# Side-chain changes in a minibinder against ribosomal protein bS6

The target was the small ribosomal subunit protein bS6 from Chloroflexota.

Target sequence: MTINPQKRRKTMLTEYEMVTLLHPRLDEEGVEQVSQWLQERIASLGGEVTKVETWGRRKLAYPIQKHLEATYILYDFKLDGSKVAELNRAMGIHEDIVRQLVVRKQDL

Starting binder sequence: DLVKEVEKLFESMFKEALNYENIDEVIKLFDRFEESAEKILEEVKNKKNKKIYKKVEKLAEKYFLKFLRLISKLQ

Predicted complex (target, then binder):
């Protein structure tokens, strides 16, 4: 019963919003490199980034991992919901991503 | 129910921010939101209820993202 899988996977993309907080040591080029890496990772999981907005460096209201500021990048993207955990794992081990928050667009 | 009260508070702060077109005013409300969320999470942490703490934390994360998107639209 598992013979024709390819058609079913393409109908399950869900819309997400995400913010990533990047390490303050990154300059503009470093921020762009992380953003490109993340967009490529989403694409490799069968998803699509539809919007990227870079805010720049901002002070945090409270420390996160002892950092007092971070560079904020916001994303809109589509991805199969079953792949979100893998995306979160990849971001979680990235040395320059201090924190990420992924929320389904319908939950906002 | 504390979780419902926190949600109402964050929603009211966000709805107030929606009335502004001036980004400086929205950032001030965002700062107030962040301070309120930090205080509430600390109070819940001191009461040692992990389940409620996680629910409040999820609410804070939701409204954090809602505020960020609002600010982004105003540039």
């Amino acid at each position: 019963m598992t013979i024709n899988p390819q058609k079913r996977r393409k109908t399950m993309l869900t819309e997400y919003e995400m913010v990533t907080l990047l390490h303050p040591r990154l300059d503009e080029e470093g921020v762009e490199q992380v953003s490109q890496w993340l967009q490529e990772r989403i694409a490799s999981l069968g998803g699509e980034v539809t919007k990227v907005e870079t805010w720049g460096r901002r002070k945090l209201a409270y420390p996160i991992q002892k950092h007092l500021e971070a560079t904020y990048i916001l994303y809109d993207f589509k991805l199969d919901g079953s792949k979100v955990a893998e995306l979160n794992r990849a971001m979680g081990i990235h040395e320059d991503i201090v924190r990420q928050l992924v929320v389904r667009k319908q939950d906002l | 129910d504390l979780v419902k009260e926190v949600e109402k508070l964050f929603e009211s702060m966000f709805k107030e921010a929606l009335n502004y077109e001036n980004i400086d005013e929205v950032i001030k409300l965002f700062d107030r939101f962040e301070e309120s969320a930090e205080k509430i999470l600390e109070e819940v942490k001191n009461k040692k209820n992990k389940k409620i703490y996680k629910k409040v934390e999820k609410l804070a994360e939701k409204y954090f993202l809602k505020f960020l998107r609002l600010i982004s639209k105003l540039q």

All structures and binding outcomes reported here were computed by a model, and none was measured.

## 1. L68V

L68V, in the binder's helix 3, was predicted to be neutral, so the starting design remained the incumbent. L68 had rested against target V19, W55, Y72 and L74, a hydrophobic patch on the strands. The shorter valine reached all but V19. Binder Q75 also gained packing and a hydrogen bond with target W55, while binder S72 stopped packing there. The patch appeared to tolerate a smaller branched side chain.

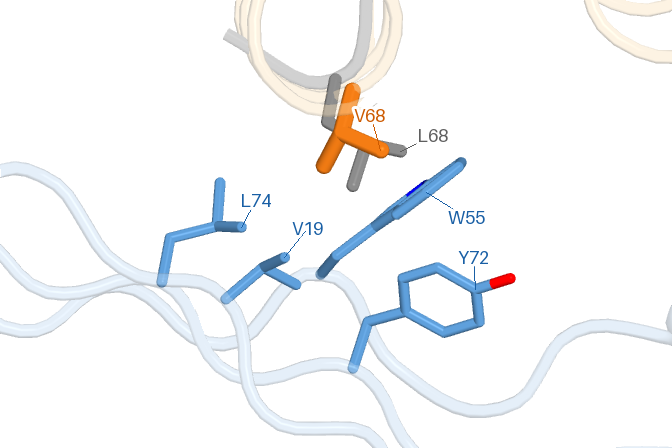
L68V, with the old side chain in gray, the new one in orange, and target V19, W55, Y72 and L74 in blue. Each close-up shows one of several predicted models, with close polar atoms joined by dashes; the text counts only contacts that most of the models share.

## 2. L68M and R69L

The candidate pairing L68M with R69L in helix 3 underperformed the incumbent in silico. Binder R69 had formed salt bridges with target E17, E53 and D76 and a hydrogen bond to the backbone of target Y75. A leucine side chain can supply neither, which may explain the loss. However, the candidate could not be placed reliably on the target, and methionine in the hydrophobic patch may also have contributed.

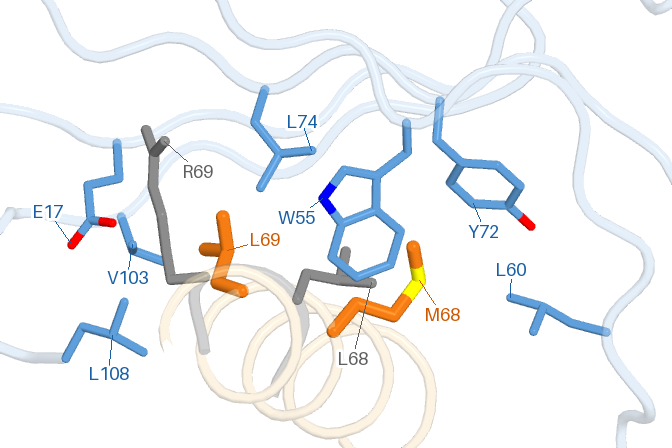
L68M and R69L, shown with target residues including E17, W55, Y72 and L74.

## 3. E57M

Predicted affinity held about level with E57M in helix 3. The glutamate had no stable partner on the target, and the methionine only grazed target R99. The position probably lay too far toward the edge for added hydrophobic surface to matter, and the change was not kept.

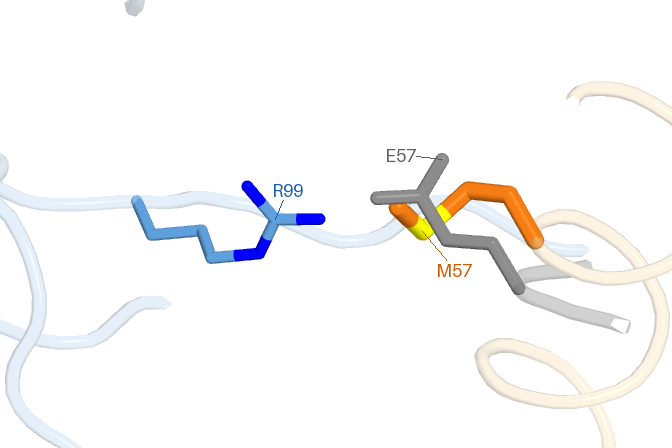
E57M, shown with target R99.

## 4. L65N and R69N

Together, L65N and R69N in helix 3 produced a large predicted loss. Binder L65 had packed against target E17, V19, V103 and L108, while binder R69 paired with the acidic cluster. No dependable bound structure emerged for the candidate. Short, polar and uncharged, asparagine seemed ill suited to either role, although the cost of each change could not be separated.

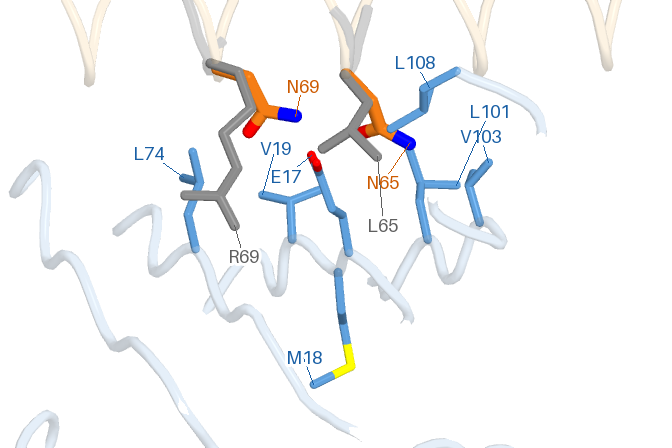
L65N and R69N laid onto the incumbent's pose, with target residues including E17, V19, L74 and V103.

## 5. E38V

E38V, in helix 2, scored on a par with the incumbent and was not adopted. Valine lay against target Y62 as glutamate had, while binder S72 lost its packing on target W55. In this pose, the contact with the tyrosine apparently did not require a charge.

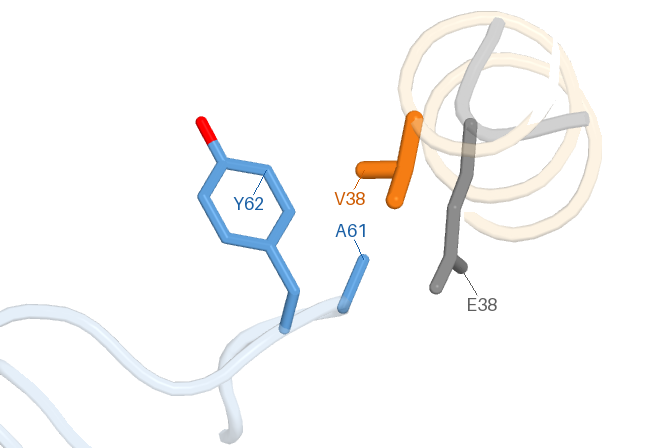
E38V beside target A61 and Y62.

## 6. E57Q and E61W

Predicted affinity fell when E57Q and E61W were combined in helix 3. Binder E61 had leaned on target L101, whereas E57 had no lasting contact. The candidate's placement was too uncertain to assign new contacts. Since position 57 had tolerated methionine, the bulky tryptophan was the likelier cause, but neither change was tested alone.

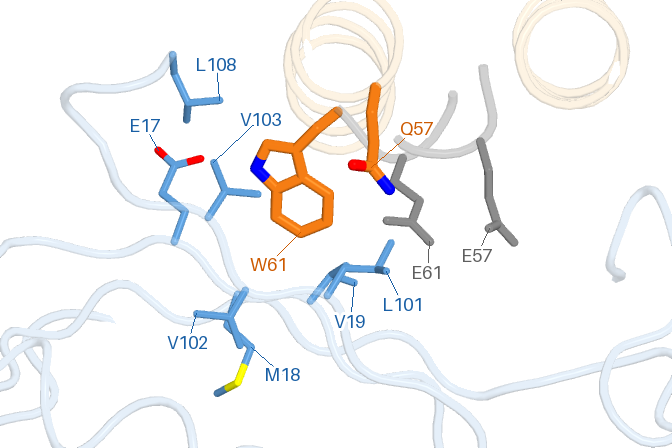
E57Q and E61W, with target residues including V19, L101 and V103.

## 7. E61T

E61T in helix 3 brought neither a predicted gain nor a loss, and the incumbent stayed. Threonine preserved the packing against target L101. This suggested that a modest side chain sufficed here and that the glutamate's charge contributed little.

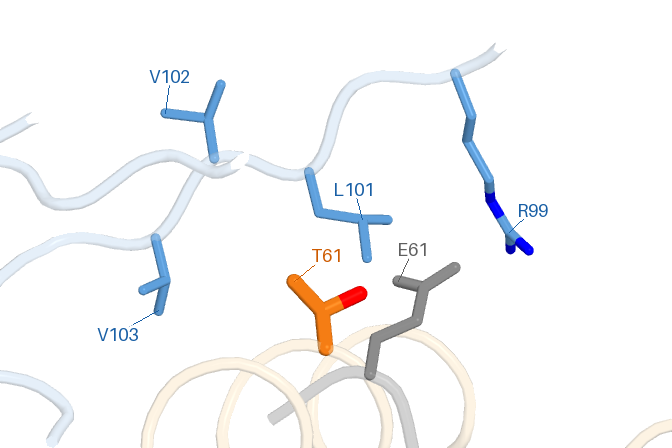
E61T near target R99, L101, V102 and V103.

## 8. L68F

The helix 3 change L68F was predicted to be deleterious. Leucine had fitted against target V19, W55, Y72 and L74, but the phenylalanine candidate yielded no trustworthy pose. Given that valine was tolerated, a rigid aromatic ring may have been too large or poorly shaped for this patch, despite being hydrophobic.

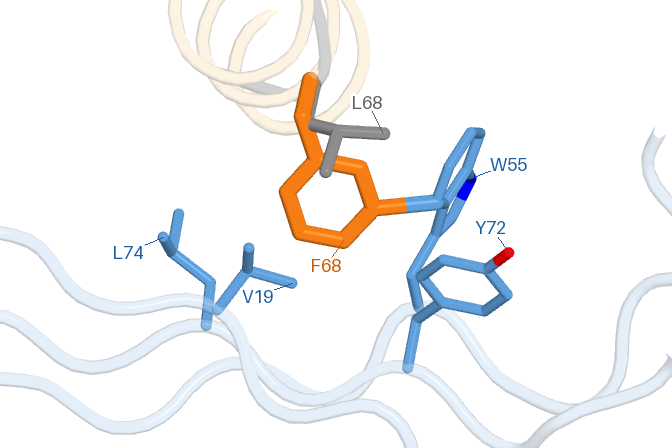
L68F with target V19, W55, Y72 and L74.

## 9. E34R

The charge reversal E34R in helix 2 was neutral in silico and was not carried forward. Glutamate had rested on target A61. Arginine instead packed against target Y62 and hydrogen-bonded to the backbone of target L60, and binder Q75 gained a hydrogen bond to target R58. The added contacts did not account for the unchanged outcome.

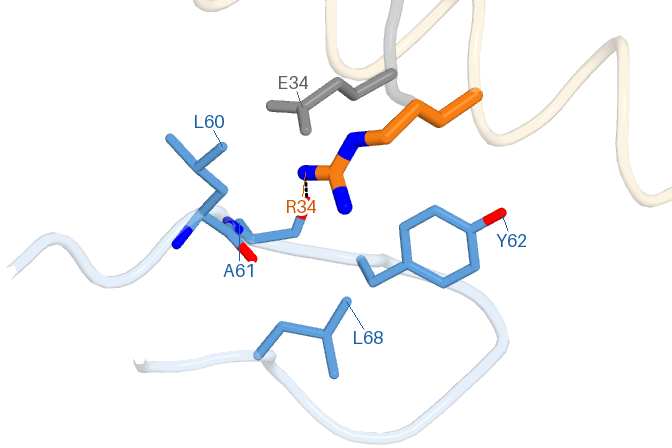
E34R alongside target L60, A61, Y62 and L68.

## 10. K62Y and F64V

With K62Y and F64V in helix 3, the candidate scored below the incumbent. Binder K62 had contacted target L108, and binder F64 had contacted target L101. Valine may have been too short to maintain its packing, or tyrosine may have fitted poorly at the end of the target chain. Without a reliable pose or either single change, the cause remained open.

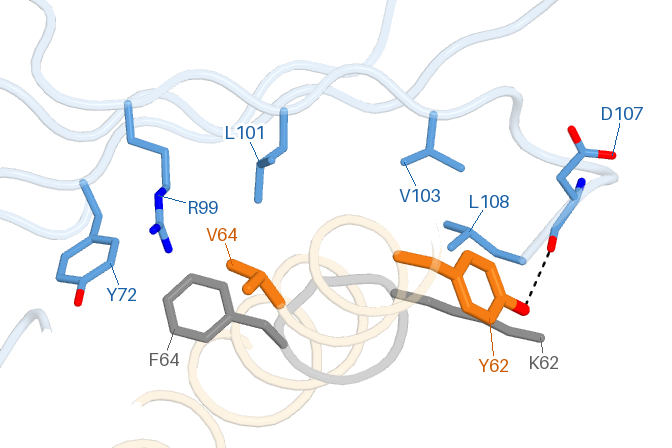
K62Y and F64V, with target residues including L101, V103, D107 and L108.

## 11. E34G

E34G in helix 2 gave a predicted gain, and this candidate became the incumbent. Glutamate had packed against target A61, whereas glycine only brushed target P63. New packing appeared elsewhere: binder F30 on target L60, binder A60 on target P63, and binder F64 on target Y62. Removing the side chain plausibly let this target loop settle against the binder, which neither glutamate nor the similarly long arginine had allowed.

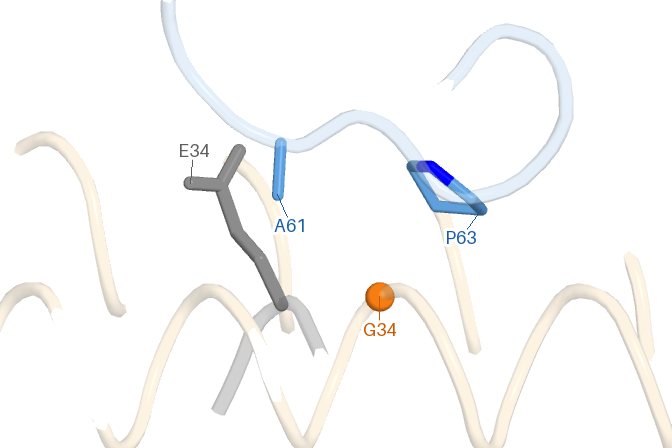
E34G next to target A61 and P63.

## 12. K62N and Q75M

Predicted affinity fell sharply with K62N in helix 3 and Q75M at the binder's C-terminus. In the incumbent, K62 had packed against target L108 and hydrogen-bonded to the backbone of target D107; asparagine made only marginal contact with target V103. Methionine traded the Q75 hydrogen bond with target R58 for packing on target W55. The binder shifted, and its A60 and F64 lost contact with target P63. Losing polar anchors may have loosened the pose, though neither change could be blamed individually.

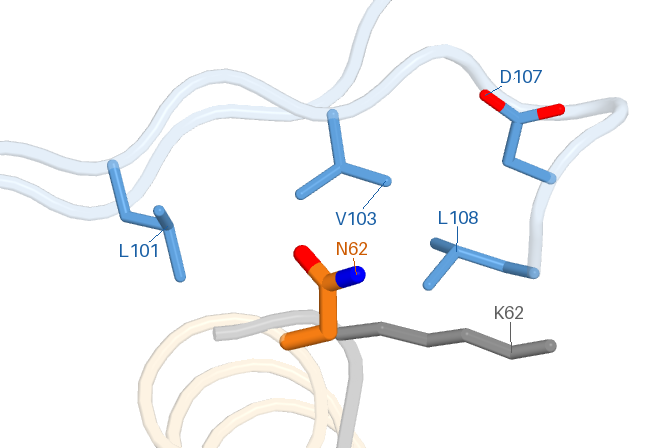
K62N with target L101, V103, D107 and L108.

## 13. E35L and F64I

The candidate carrying E35L in helix 2 and F64I in helix 3 outperformed the incumbent by a wide margin in silico and replaced it. Binder E35 had lacked a steady contact, and leucine only skimmed target K66. Isoleucine kept the phenylalanine's partners, target Y62, P63 and L101.

The clearer differences lay elsewhere. Binder I27 gained packing on target L60, binder F30 reached target P63 as binder A60 left it, and binder E38 formed a hydrogen bond to the backbone of target I64. The pair seemed to seat helix 2 better along the target loop, but the share due to each change was unknown.

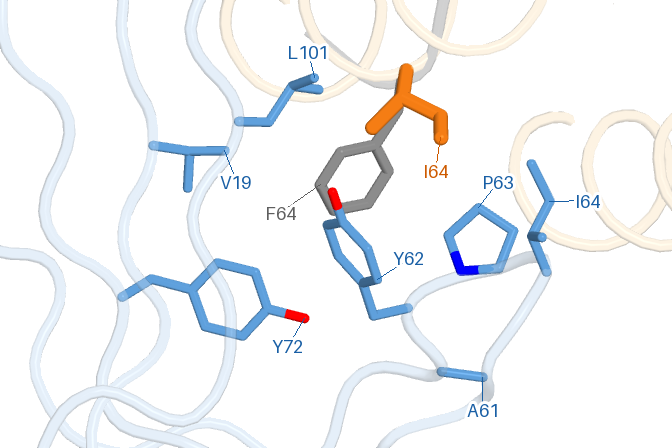
F64I among target residues including Y62, P63 and L101.

## 14. S72R

S72R in helix 3 resulted in a predicted loss. Serine had hydrogen-bonded to target E53 and W55. Arginine formed salt bridges with target E17, E53 and D76 and packed against L74, but also approached the positively charged target K51. The pose moved: binder D24 and I27 gained contacts with target R58, while I27 left target L60 and binder F30 left target L60 and P63. The new salt bridges apparently did not repay the lost loop packing and hydrogen bonds.

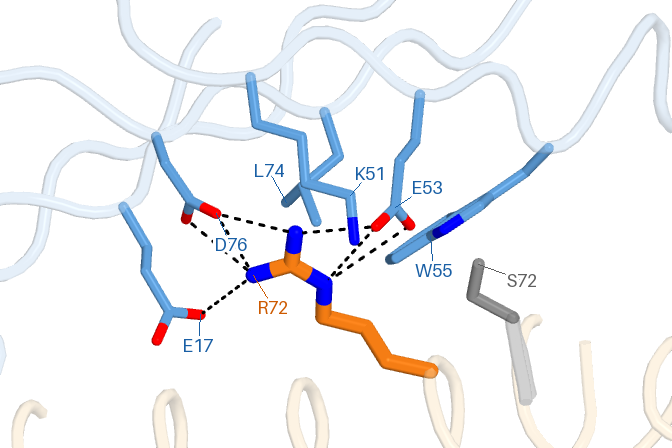
S72R with target E17, K51, E53, W55, L74 and D76.

## 15. E38H

E38H in helix 2 scored far below the incumbent. Histidine retained the hydrogen bond to the backbone of target I64 but lost the glutamate's packing against target I64 and K66. Binder S72 also lost its hydrogen bond to target W55, although binder D31 and L65 gained contacts with target A61 and M18, respectively. A flexible acid may suit the neighborhood of K66 better than a mostly neutral ring. The earlier tolerance of valine dated from before position 38 had engaged this part of the loop.

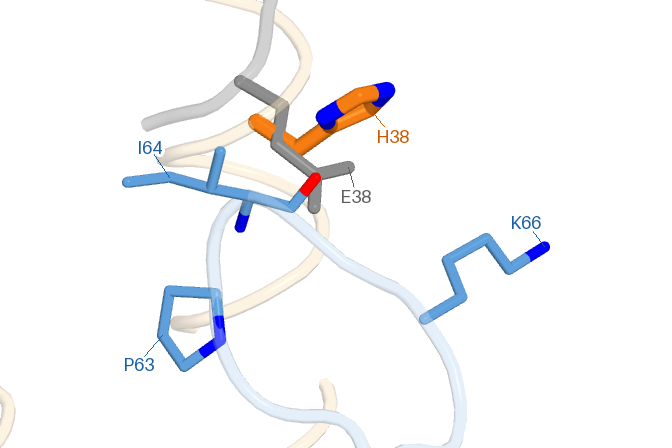
E38H beside target P63, I64 and K66.

## 16. G34E

The reversion G34E in helix 2 was predicted to be strongly deleterious. Where glycine had scarcely met target P63, glutamate packed against target A61 and formed a salt bridge with target R58. The binder moved, bringing its F30 and D31 to R58 and breaking the packing of its I27 and F30 on the target's L60–P63 stretch. This supported the inference that glycine helped by leaving room for the loop.

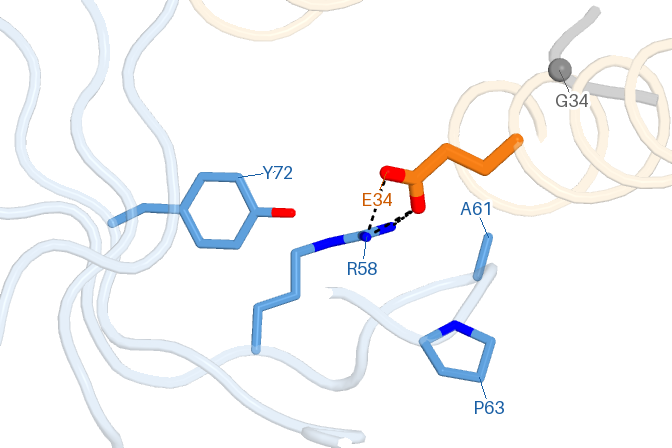
G34E with target R58, A61, P63 and Y72.

## 17. R69L

On its own, R69L in helix 3 caused a steep fall in predicted affinity. Arginine had bridged target E17, E53 and D76, packed against L74 and hydrogen-bonded to the Y75 backbone. With leucine, no credible complex was obtained. In line with the earlier paired changes, the acidic cluster appeared to need a positive partner here, despite the nearby target K51.

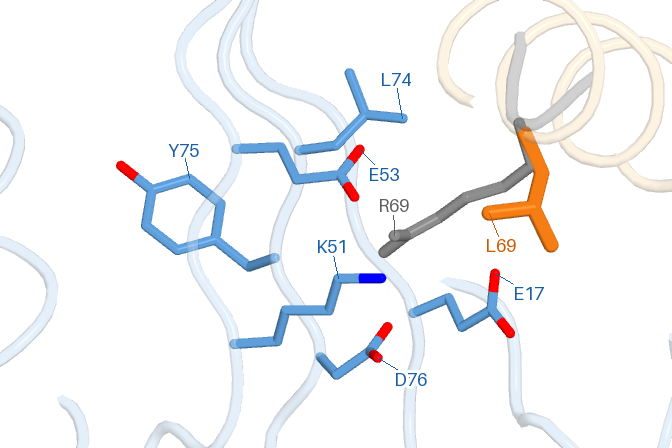
R69L laid onto the incumbent's pose, with target E17, K51, E53, L74, Y75 and D76.

## Final design and the target's preferences

The best design was candidate 13, which carried E34G, E35L and F64I. It scored far above the starting design, and its interface was predicted with confidence.

Final binder sequence: DLVKEVEKLFESMFKEALNYENIDEVIKLFDRFGLSAEKILEEVKNKKNKKIYKKVEKLAEKYILKFLRLISKLQ

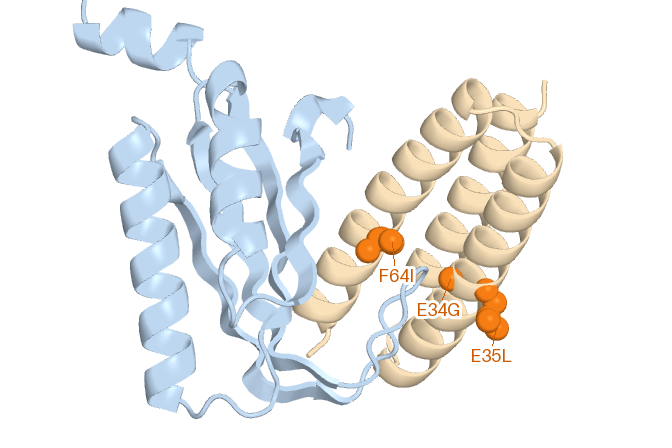
The final complex, with the target in pale blue, the binder in pale orange, and side chains that differ from the start as orange spheres.

Against the target's strands, the predictions favored aliphatic side chains and a positive anchor on helix 3. Binder L65 covered target V19 and V103, binder L68 covered V19, W55 and Y72, and binder I71 lay on W55. Binder R69 engaged target E17, E53 and D76, while the small, polar S72 hydrogen-bonded to E53 and W55. Keeping binder K62 and Q75 was also favored, although neither was changed alone.

Along the target loop from L60 to K66, the predictions favored close packing by helix 2: glycine at binder position 34, hydrophobic I27, F30 and L41, and glutamate at 38. Binder L35 and I64 were favored as a pair.

The predictions argued against removing the binder's R69 or introducing phenylalanine at 68 and, once the loop was engaged, against glutamate at 34, histidine at 38 or arginine at 72. Single changes at 57 and 61 offered no gain, and new salt bridges were disfavored where they came at the expense of packing on the loop.